Engineer: The target is a GAF and ANTAR domain-containing protein from Aeromicrobium, possibly just one domain of it: MTSRSQDPQPDPGIPDLTAKVSALSRDAAAQATITSVLCQLQAAVGAEHGGALMLGPGNRIESAEGSDAVVAHADALQAHLGEGPDLTLLEGGKSLLVSDTHSETRWPRWAEAVAELGLRSLVSVKLATRDHVLGSVNLYSSRPDAFGDDDREVAEDLARRAAVTVSASITARDLPAALDSRILVGQAQGIVMERFDLSNDEAFAVLLRHSQSTDTKLRTVAEQVVQEYSVPAESA

The starting binder is a nanobody: QVQLQESGGGLVQAGGSLRLSCAASGSVSSENSMGWYRQAPGKQREFVAISLPGFTYYAGSVKGRFTISRDNAKNTVYLQMNSLEPEDTAVYYCNVYAGRQLYWGQGTQVTVSA

The predicted pose of the binder on its target:
Amino acid sequence: MTSRSQDPQPDPGIPDLTAKVSALSRDAAAQATITSVLCQLQAAVGAEHGGALMLGPGNRIESAEGSDAVVAHADALQAHLGEGPDLTLLEGGKSLLVSDTHSETRWPRWAEAVAELGLRSLVSVKLATRDHVLGSVNLYSSRPDAFGDDDREVAEDLARRAAVTVSASITARDLPAALDSRILVGQAQGIVMERFDLSNDEAFAVLLRHSQSTDTKLRTVAEQVVQEYSVPAESA
Amino acid sequence: QVQLQESGGGLVQAGGSLRLSCAASGSVSSENSMGWYRQAPGKQREFVAISLPGFTYYAGSVKGRFTISRDNAKNTVYLQMNSLEPEDTAVYYCNVYAGRQLYWGQGTQVTVSA
Repeated sequence: MTSRSQDPQPDPGIPDLTAKVSALSRDAAAQATITSVLCQLQAAVGAEHGGALMLGPGNRIESAEGSDAVVAHADALQAHLGEGPDLTLLEGGKSLLVSDTHSETRWPRWAEAVAELGLRSLVSVKLATRDHVLGSVNLYSSRPDAFGDDDREVAEDLARRAAVTVSASITARDLPAALDSRILVGQAQGIVMERFDLSNDEAFAVLLRHSQSTDTKLRTVAEQVVQEYSVPAESA
Repeated sequence: QVQLQESGGGLVQAGGSLRLSCAASGSVSSENSMGWYRQAPGKQREFVAISLPGFTYYAGSVKGRFTISRDNAKNTVYLQMNSLEPEDTAVYYCNVYAGRQLYWGQGTQVTVSA
């Protein structure tokens, strides 16, 4: 891991290009992880369409992914109308089921709008670890009553298990952007050594809080640590 | 980062027409959905219309009378309001969903006299 420790002028483009390529790779890896989870959930319940909304600080929607344009439309309608399944899940609960958007009364405007898009039933699940809400996944069908309680339970269980992997991928993506410090290398090693049963939340919170004050290459060490952490299965 | 400017409000007689405009600047493209809300005195802000690529949606109270449209070259959304009634009197607000959040304009007054 090399960052020029002094002179940015002789090669201002090369260090920037390397950082940009690394950032693009981490964004792509995080996106691939979210896409994989979405595909797994869609397959598990037989959903024709699916989408994931991911949260950032303050529970703001930070990113969204969908299998097609109709999902992006449903998400935009929820945002404009201020009602819908994702907003409800943020308030509490792990999952919900809409048997038929034509008869849905919890969100009458959103339900009517998405029915006009041709979406007639859905399962929504929260993506959350024990300590942190990451977002939600919506799984849609053009047929009413396409999903039952069994589907909701399967999706909820898969989402719970997948949330750990998604959380790790998002941390890997965000840690380097929040950290540009060569001092935090040792703290990234502490994350790897969390086998001492330290809270990952505690360690990452310390790293993130310190990143802006120390300007360390935690990005470099964190990339190594997180790459091994987020890729071990895919090394297959 | 996103700014919205509404215009086109004013006073009109019942049965008349008015066209509102909302110009968006900043990080907004033709893929970002835009909409209209309104707020009458003493009432909650209420949904009027949304424009998405290839899809529009209207509140039941304005369906058939109002038309939302968009000029993507100018990043401007319009609300053509026909057959206006005194109950349509309100401040009309534009919004855009961009960067995964909703941005609001400052509003334009529409007053419909009997």

Numbering runs sequentially along each chain, without an antibody scheme. How does the nanobody sit?

Analyst: Every structure and outcome here is computed, and no binding has been measured. The nanobody's CDRs and framework surround the target's helical His80 and Leu81. CDR2 also covers the target's His73, Leu77 and the helical stretch from Arg109 to Leu117, while CDR3 reaches strand residues Ile61 to Ala64.

Engineer: What happens with p.Ser29Thr in CDR1 and p.Tyr57Phe in CDR2?

Analyst: The candidate ranks higher and becomes the current lead. Neither residue at 29 makes lasting contact. Phe57 still packs on the target's Glu112, Ala113 and Glu116, but loses tyrosine's Leu81 contact and its hydrogen bonds to Glu112 and the Arg109 backbone. Those bonds appear dispensable, though either mutation could supply the gain.

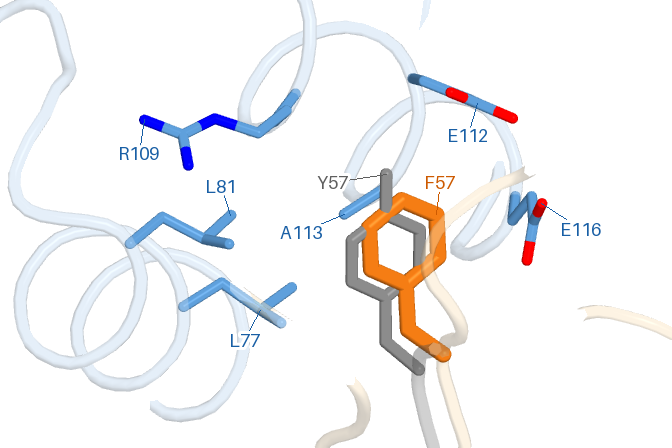
Binder p.Tyr57Phe near target Leu81, Glu112, Ala113 and Glu116, with the old side chain gray, the new one orange and target residues blue. Only one of the repeated predictions is pictured each time, with dashes for its possible hydrogen bonds; the description keeps to bonds found in a majority of the models.

Engineer: How about p.Tyr97Thr with p.Arg100Pro, both in CDR3?

Analyst: That ranks far lower than the current lead, with no reliable binding pose. Tyr97 normally lies against the target's Ala76, Ala79 and His80, and Arg100 against its strand. Threonine offers less surface, and proline may distort the loop.

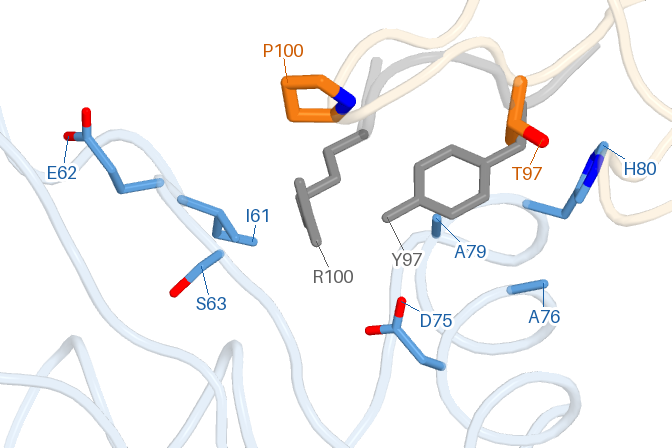
Binder p.Tyr97Thr and p.Arg100Pro overlaid on the earlier pose, near target Ile61, Ser63, Ala76 and His80.

Engineer: And p.Tyr97Arg with p.Arg100Pro?

Analyst: This pair is predicted to be severely damaging, and its placement is uncertain. Arginine is long but may substitute poorly for a ring against the target's alanines and His80. Both candidates contain Pro100, however, so proline alone could explain them.

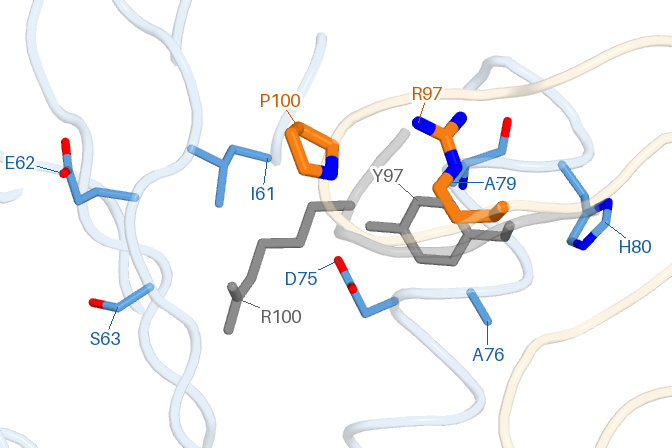
Binder p.Tyr97Arg and p.Arg100Pro overlaid on the earlier pose, near target Ile61, Ser63, Ala79 and His80.

Engineer: What do p.Asn95Ser and p.Val96Ile do at the base of CDR3?

Analyst: They are predicted to be advantageous together, and both carry forward. Asn95 hydrogen-bonds to the target's His80, whereas Ser95 only grazes it, and Ile96 loses valine's marginal contact. The binder's Tyr37, already bonded to the His80 backbone, gains a further hydrogen bond to that residue. The smaller serine may make room for this, but the mutations' effects aren't separated.

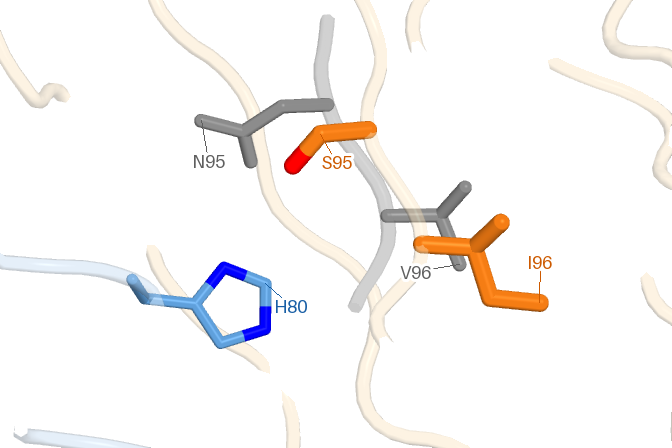
Binder p.Asn95Ser and p.Val96Ile beside target His80.

Engineer: What about p.Pro53Lys and p.Phe55Tyr in CDR2?

Analyst: The candidate ranks far lower and has no convincing pose. In the current lead, Pro53 packs on the target's His73 and makes a backbone hydrogen bond to it, while Phe55 meets Leu77, Glu116 and Leu117. Lysine might loosen the loop, or tyrosine's hydroxyl might sit poorly among leucines.

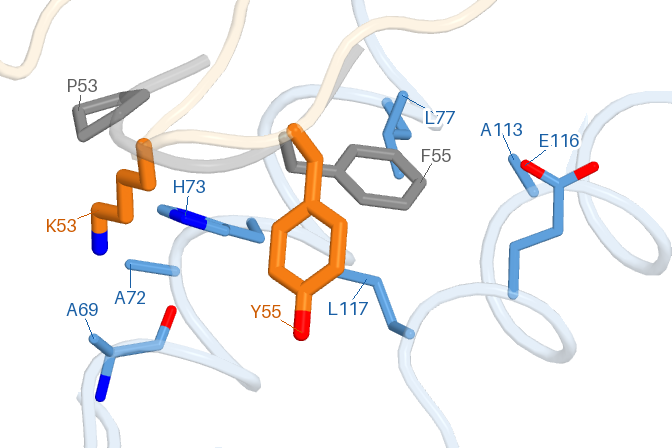
Binder p.Pro53Lys and p.Phe55Tyr overlaid on the earlier pose, near target His73, Leu77 and Leu117.

Engineer: Suppose we take p.Ser33Arg in CDR1 with p.Pro53Trp?

Analyst: The prediction is severe damage, with no dependable pose. Ser33's hydrogen bond to the target's His80 and Pro53's contacts with His73 both involve compact residues. Much larger replacements could crowd that helix.

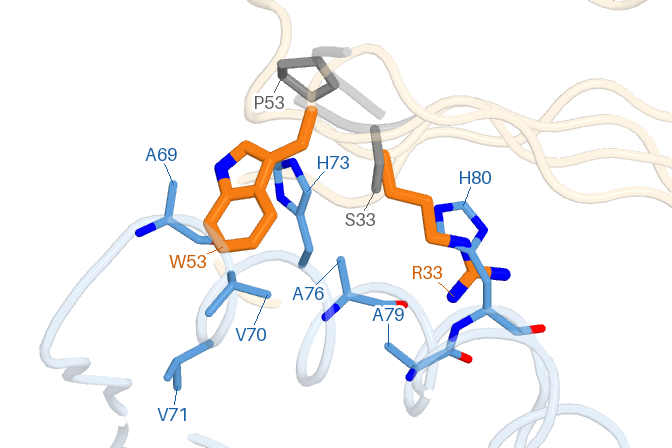
Binder p.Ser33Arg and p.Pro53Trp overlaid on the earlier pose, near target His73, Ala76 and His80.

Engineer: How does p.Phe57Tyr fare alone?

Analyst: It ranks lower, so Phe57 stays. In the current lead, that ring packs on the target's Leu81, Arg109, Glu112, Ala113 and Glu116. Tyrosine keeps most of this and restores the hydrogen bonds to Glu112 and the Arg109 backbone. They may not repay the cost of pulling polar groups away from water.

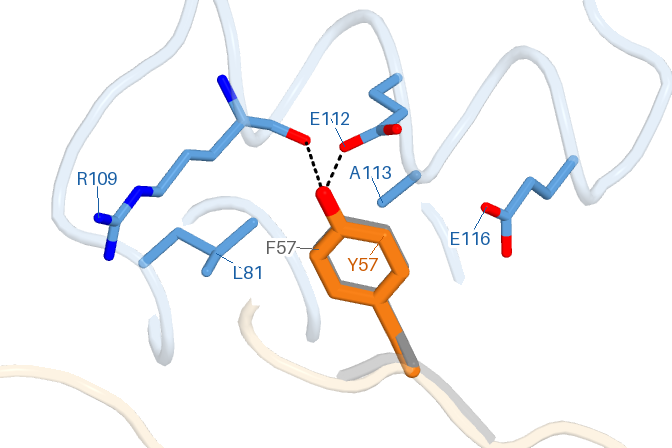
Binder p.Phe57Tyr near target Leu81, Arg109 and Glu112.

Engineer: And p.Phe57Leu with p.Arg100Thr?

Analyst: Those rank far lower. Leu57 reaches only the target's Leu81 and Ala113. Thr100 still touches Ile61 and Ser63, but drops Glu62 and shifts the hydrogen bond from its backbone to that of Ile61. The binder's Leu102 gains contact with target Ala79, while Pro53 loses its bond to target His73. Reduced coverage at either mutated position could be responsible.

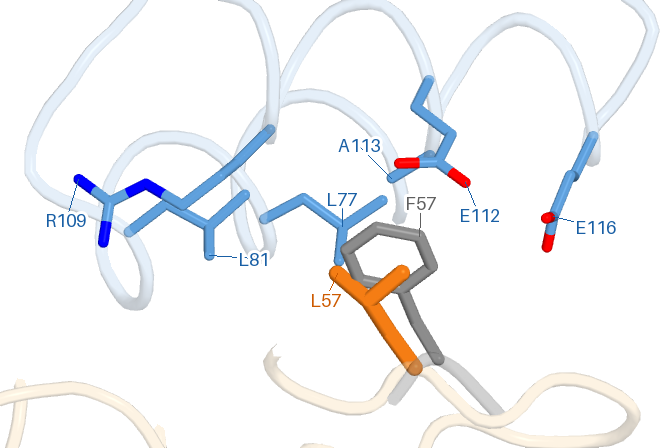
Binder p.Phe57Leu near target Leu81, Glu112, Ala113 and Glu116.

Engineer: What does p.Leu102Gly do in CDR3?

Analyst: By itself it is predicted to be severely damaging, leaving no trustworthy pose. Leu102 rests against the target's His80. Glycine removes that nonpolar cover and makes the backbone more flexible, and either effect could matter.

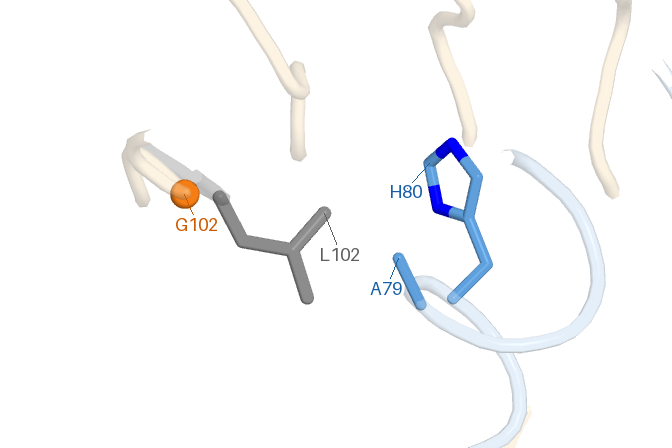
Binder p.Leu102Gly overlaid on the earlier pose, beside target Ala79 and His80.

Engineer: What about p.Ile50Ala in CDR2 with p.Leu102Phe?

Analyst: This candidate ranks far lower, without a settled pose. Ile50 fits against the target's Leu77, His80 and Leu81, so alanine probably leaves a gap. Phenylalanine might also fit against His80 less well than Leu102 does, but the pair can't tell us.

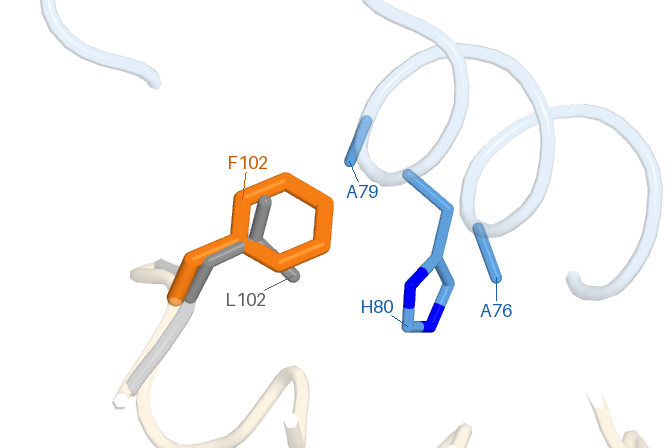
Binder p.Leu102Phe overlaid on the earlier pose, near target Ala76, Ala79 and His80.

Engineer: How does p.Arg100Tyr compare?

Analyst: It ranks higher and becomes the current lead. Arg100 packs on the target's Ile61, Glu62 and Ser63 and hydrogen-bonds to the Glu62 backbone. Tyr100 extends the packing to Ala64 and bonds to that backbone instead. A flat, less flexible side chain plausibly suits this strand, and here the gain belongs to a single mutation.

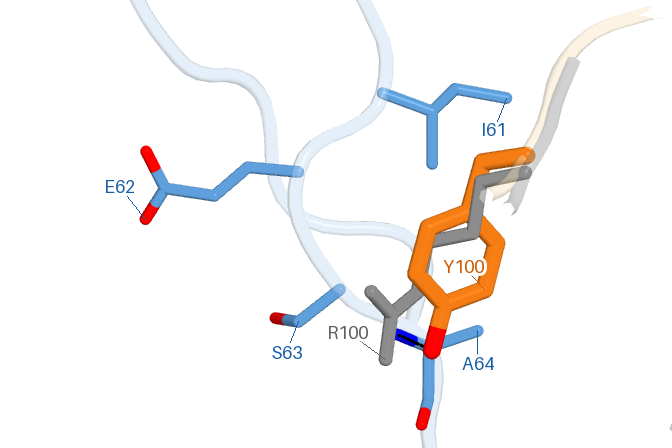
Binder p.Arg100Tyr along target Ile61, Glu62, Ser63 and Ala64.

Engineer: What comes of p.Ser33Thr with p.Phe57Tyr?

Analyst: Together they rank far lower. Thr33 keeps the hydrogen bond to the target's His80 and adds packing on Ala76, and Tyr57 regains its bonds to Arg109 and Glu112. But the binder's Pro53 loses its bond to target His73. Threonine's extra methyl may nudge the fit, though this pair doesn't isolate it.

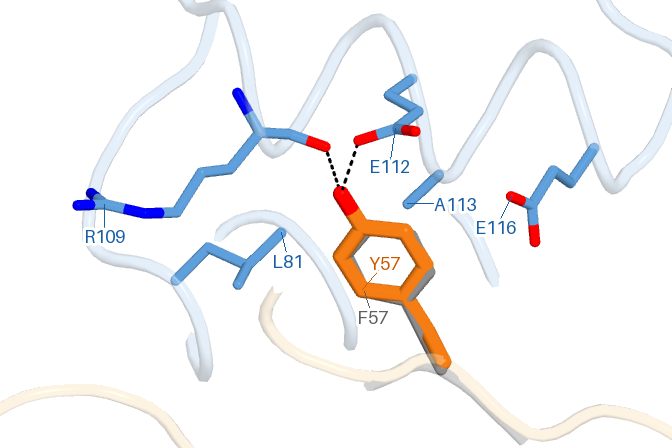
Binder p.Phe57Tyr beside target Arg109, Glu112 and Ala113.

Engineer: And p.Phe55Trp with p.Phe57Met?

Analyst: Severe damage is predicted. Trp55 keeps the target's Leu77, Glu116 and Leu117 and adds Ala113. Met57, like leucine earlier, touches only Leu81 and Ala113, losing Glu112 and Glu116. That suggests a ring is needed to span this helix, although tryptophan's bulk may also contribute.

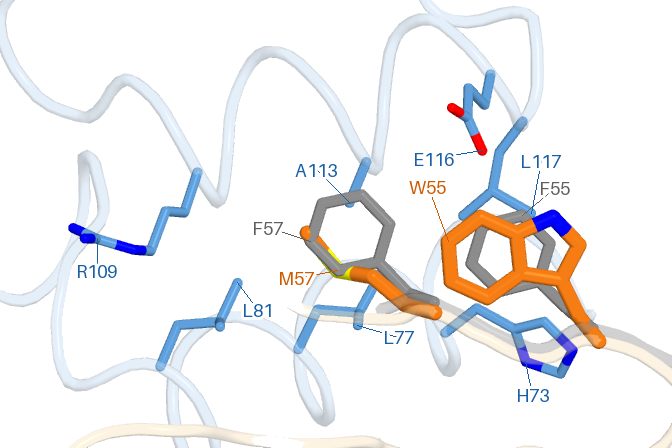
Binder p.Phe55Trp and p.Phe57Met near target Leu77, Leu81, Ala113 and Leu117.

Engineer: What about p.Gly35Ala in CDR1 with p.Tyr97Thr?

Analyst: The candidate ranks far lower and cannot be placed with confidence. Gly35 only skims the target's His80, where an added methyl might intrude. Thr97 removes the ring covering Ala76, Ala79 and His80. This time Pro100 is absent, which strengthens the case for Tyr97 without proving it.

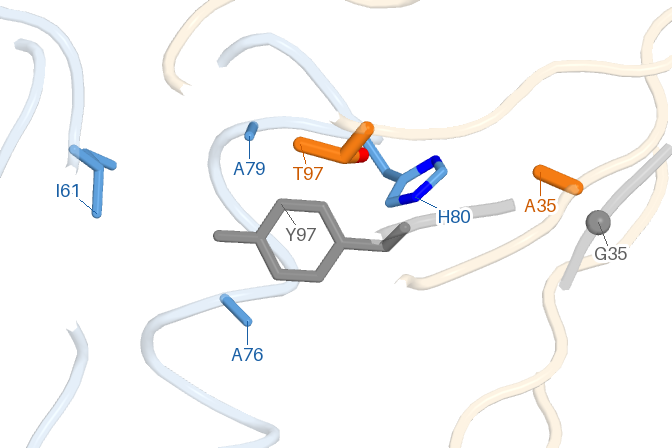
Binder p.Gly35Ala and p.Tyr97Thr near target Ala76, Ala79 and His80.

Engineer: How does p.Phe57Tyr alone fare now that the binder has Tyr100?

Analyst: It is predicted to be tolerated, ranking about level, so the current lead keeps Phe57. Packing is unchanged, and the hydrogen bonds to the target's Arg109 backbone and Glu112 return without benefit. The contacts don't explain why the earlier penalty disappears. The result does point to Thr33, alone or in combination, in the large drop with p.Ser33Thr and p.Phe57Tyr.

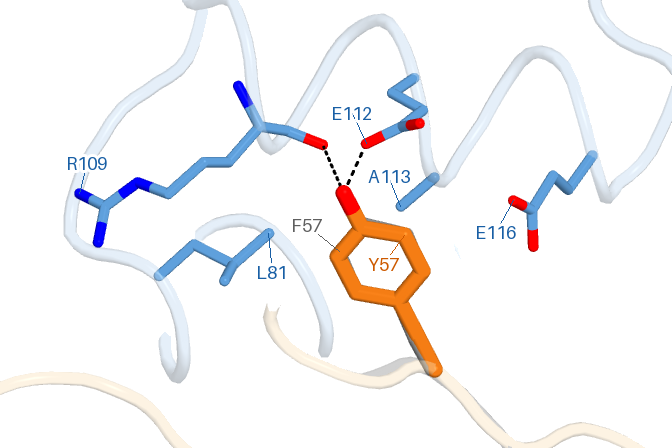
Binder p.Phe57Tyr near target Leu81, Arg109, Glu112 and Glu116.

Engineer: What happens with p.Ser33Asp and p.Phe55Leu?

Analyst: They rank far lower, and no credible pose emerges. Aspartate puts a charge where Ser33 bonds to the target's His80, which may be costly in an enclosed spot. Leucine offers less surface than Phe55 to the target's Leu77, Glu116 and Leu117. Either could be the cause.

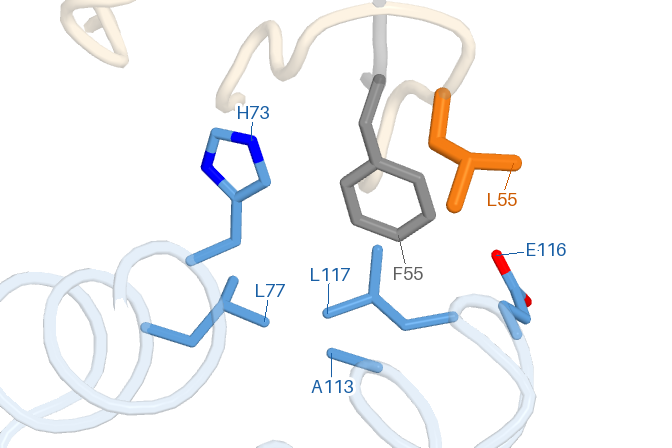
Binder p.Phe55Leu near target Leu77, Glu116 and Leu117.

Engineer: And p.Ser33Thr with p.Pro53Ser?

Analyst: That combination is predicted to be severely damaging, with the pose unresolved. Threonine again adds bulk beside the target's His80, and serine removes the proline ring that packs on His73 and probably steadies CDR2.

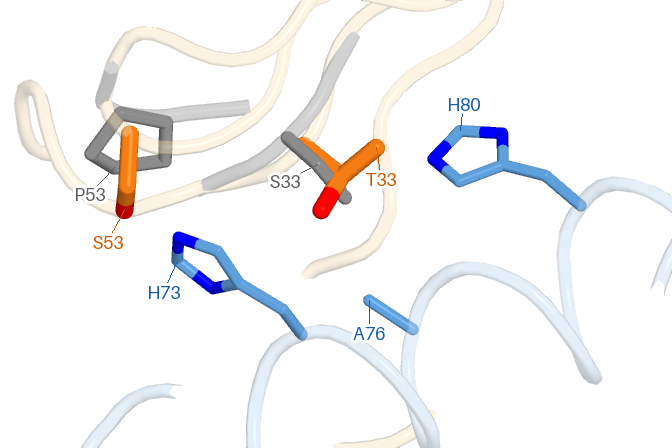
Binder p.Ser33Thr and p.Pro53Ser overlaid on the earlier pose, near target His73, Ala76 and His80.

Engineer: Which design is best overall?

Analyst: The one carrying p.Ser29Thr, p.Tyr57Phe, p.Asn95Ser, p.Val96Ile and p.Arg100Tyr. It ranks far higher than the start and has a confidently predicted interface. Its sequence is: QVQLQESGGGLVQAGGSLRLSCAASGSVTSENSMGWYRQAPGKQREFVAISLPGFTFYAGSVKGRFTISRDNAKNTVYLQMNSLEPEDTAVYYCSIYAGYQLYWGQGTQVTVSA

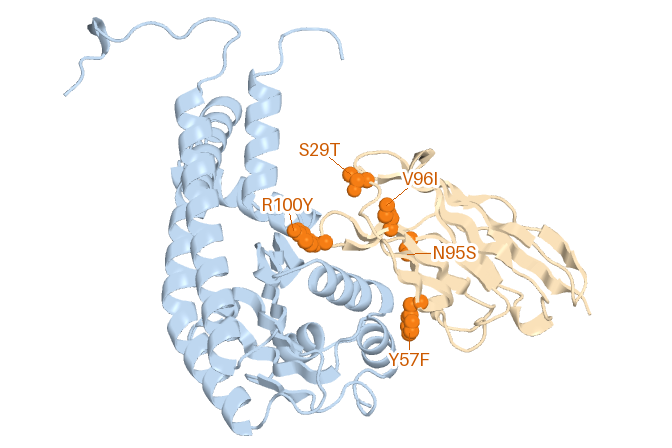
The whole final complex, with the target pale blue, the binder pale orange and side chains that differ from the start as orange spheres.

Engineer: So what does this target want from a binder?

Analyst: The predictions favor a close fit around the target's His80 and Leu81. The binder supplies hydrogen bonds from Ser33 and Tyr37, packing from Phe47, Ile50, Tyr97 and Leu102, and small residues at 35 and 95.

Across the target's helices, they favor the binder's Leu52 and Pro53 against His73, Phe55 against Leu77 and Leu117, and an aromatic ring at 57, where phenylalanine matches or beats tyrosine. The binder's Lys63 adds a salt bridge to target Glu112. Along the target's strand, tyrosine at binder position 100 is favored over arginine.

They disfavor glycine at 102. On evidence from paired mutations only, they also disfavor enlarging Ser33, shrinking Ile50, putting proline at 100, and replacing Pro53, Phe55, Tyr97 or the ring at 57. Extra hydrogen bonds alone don't assure better predicted binding.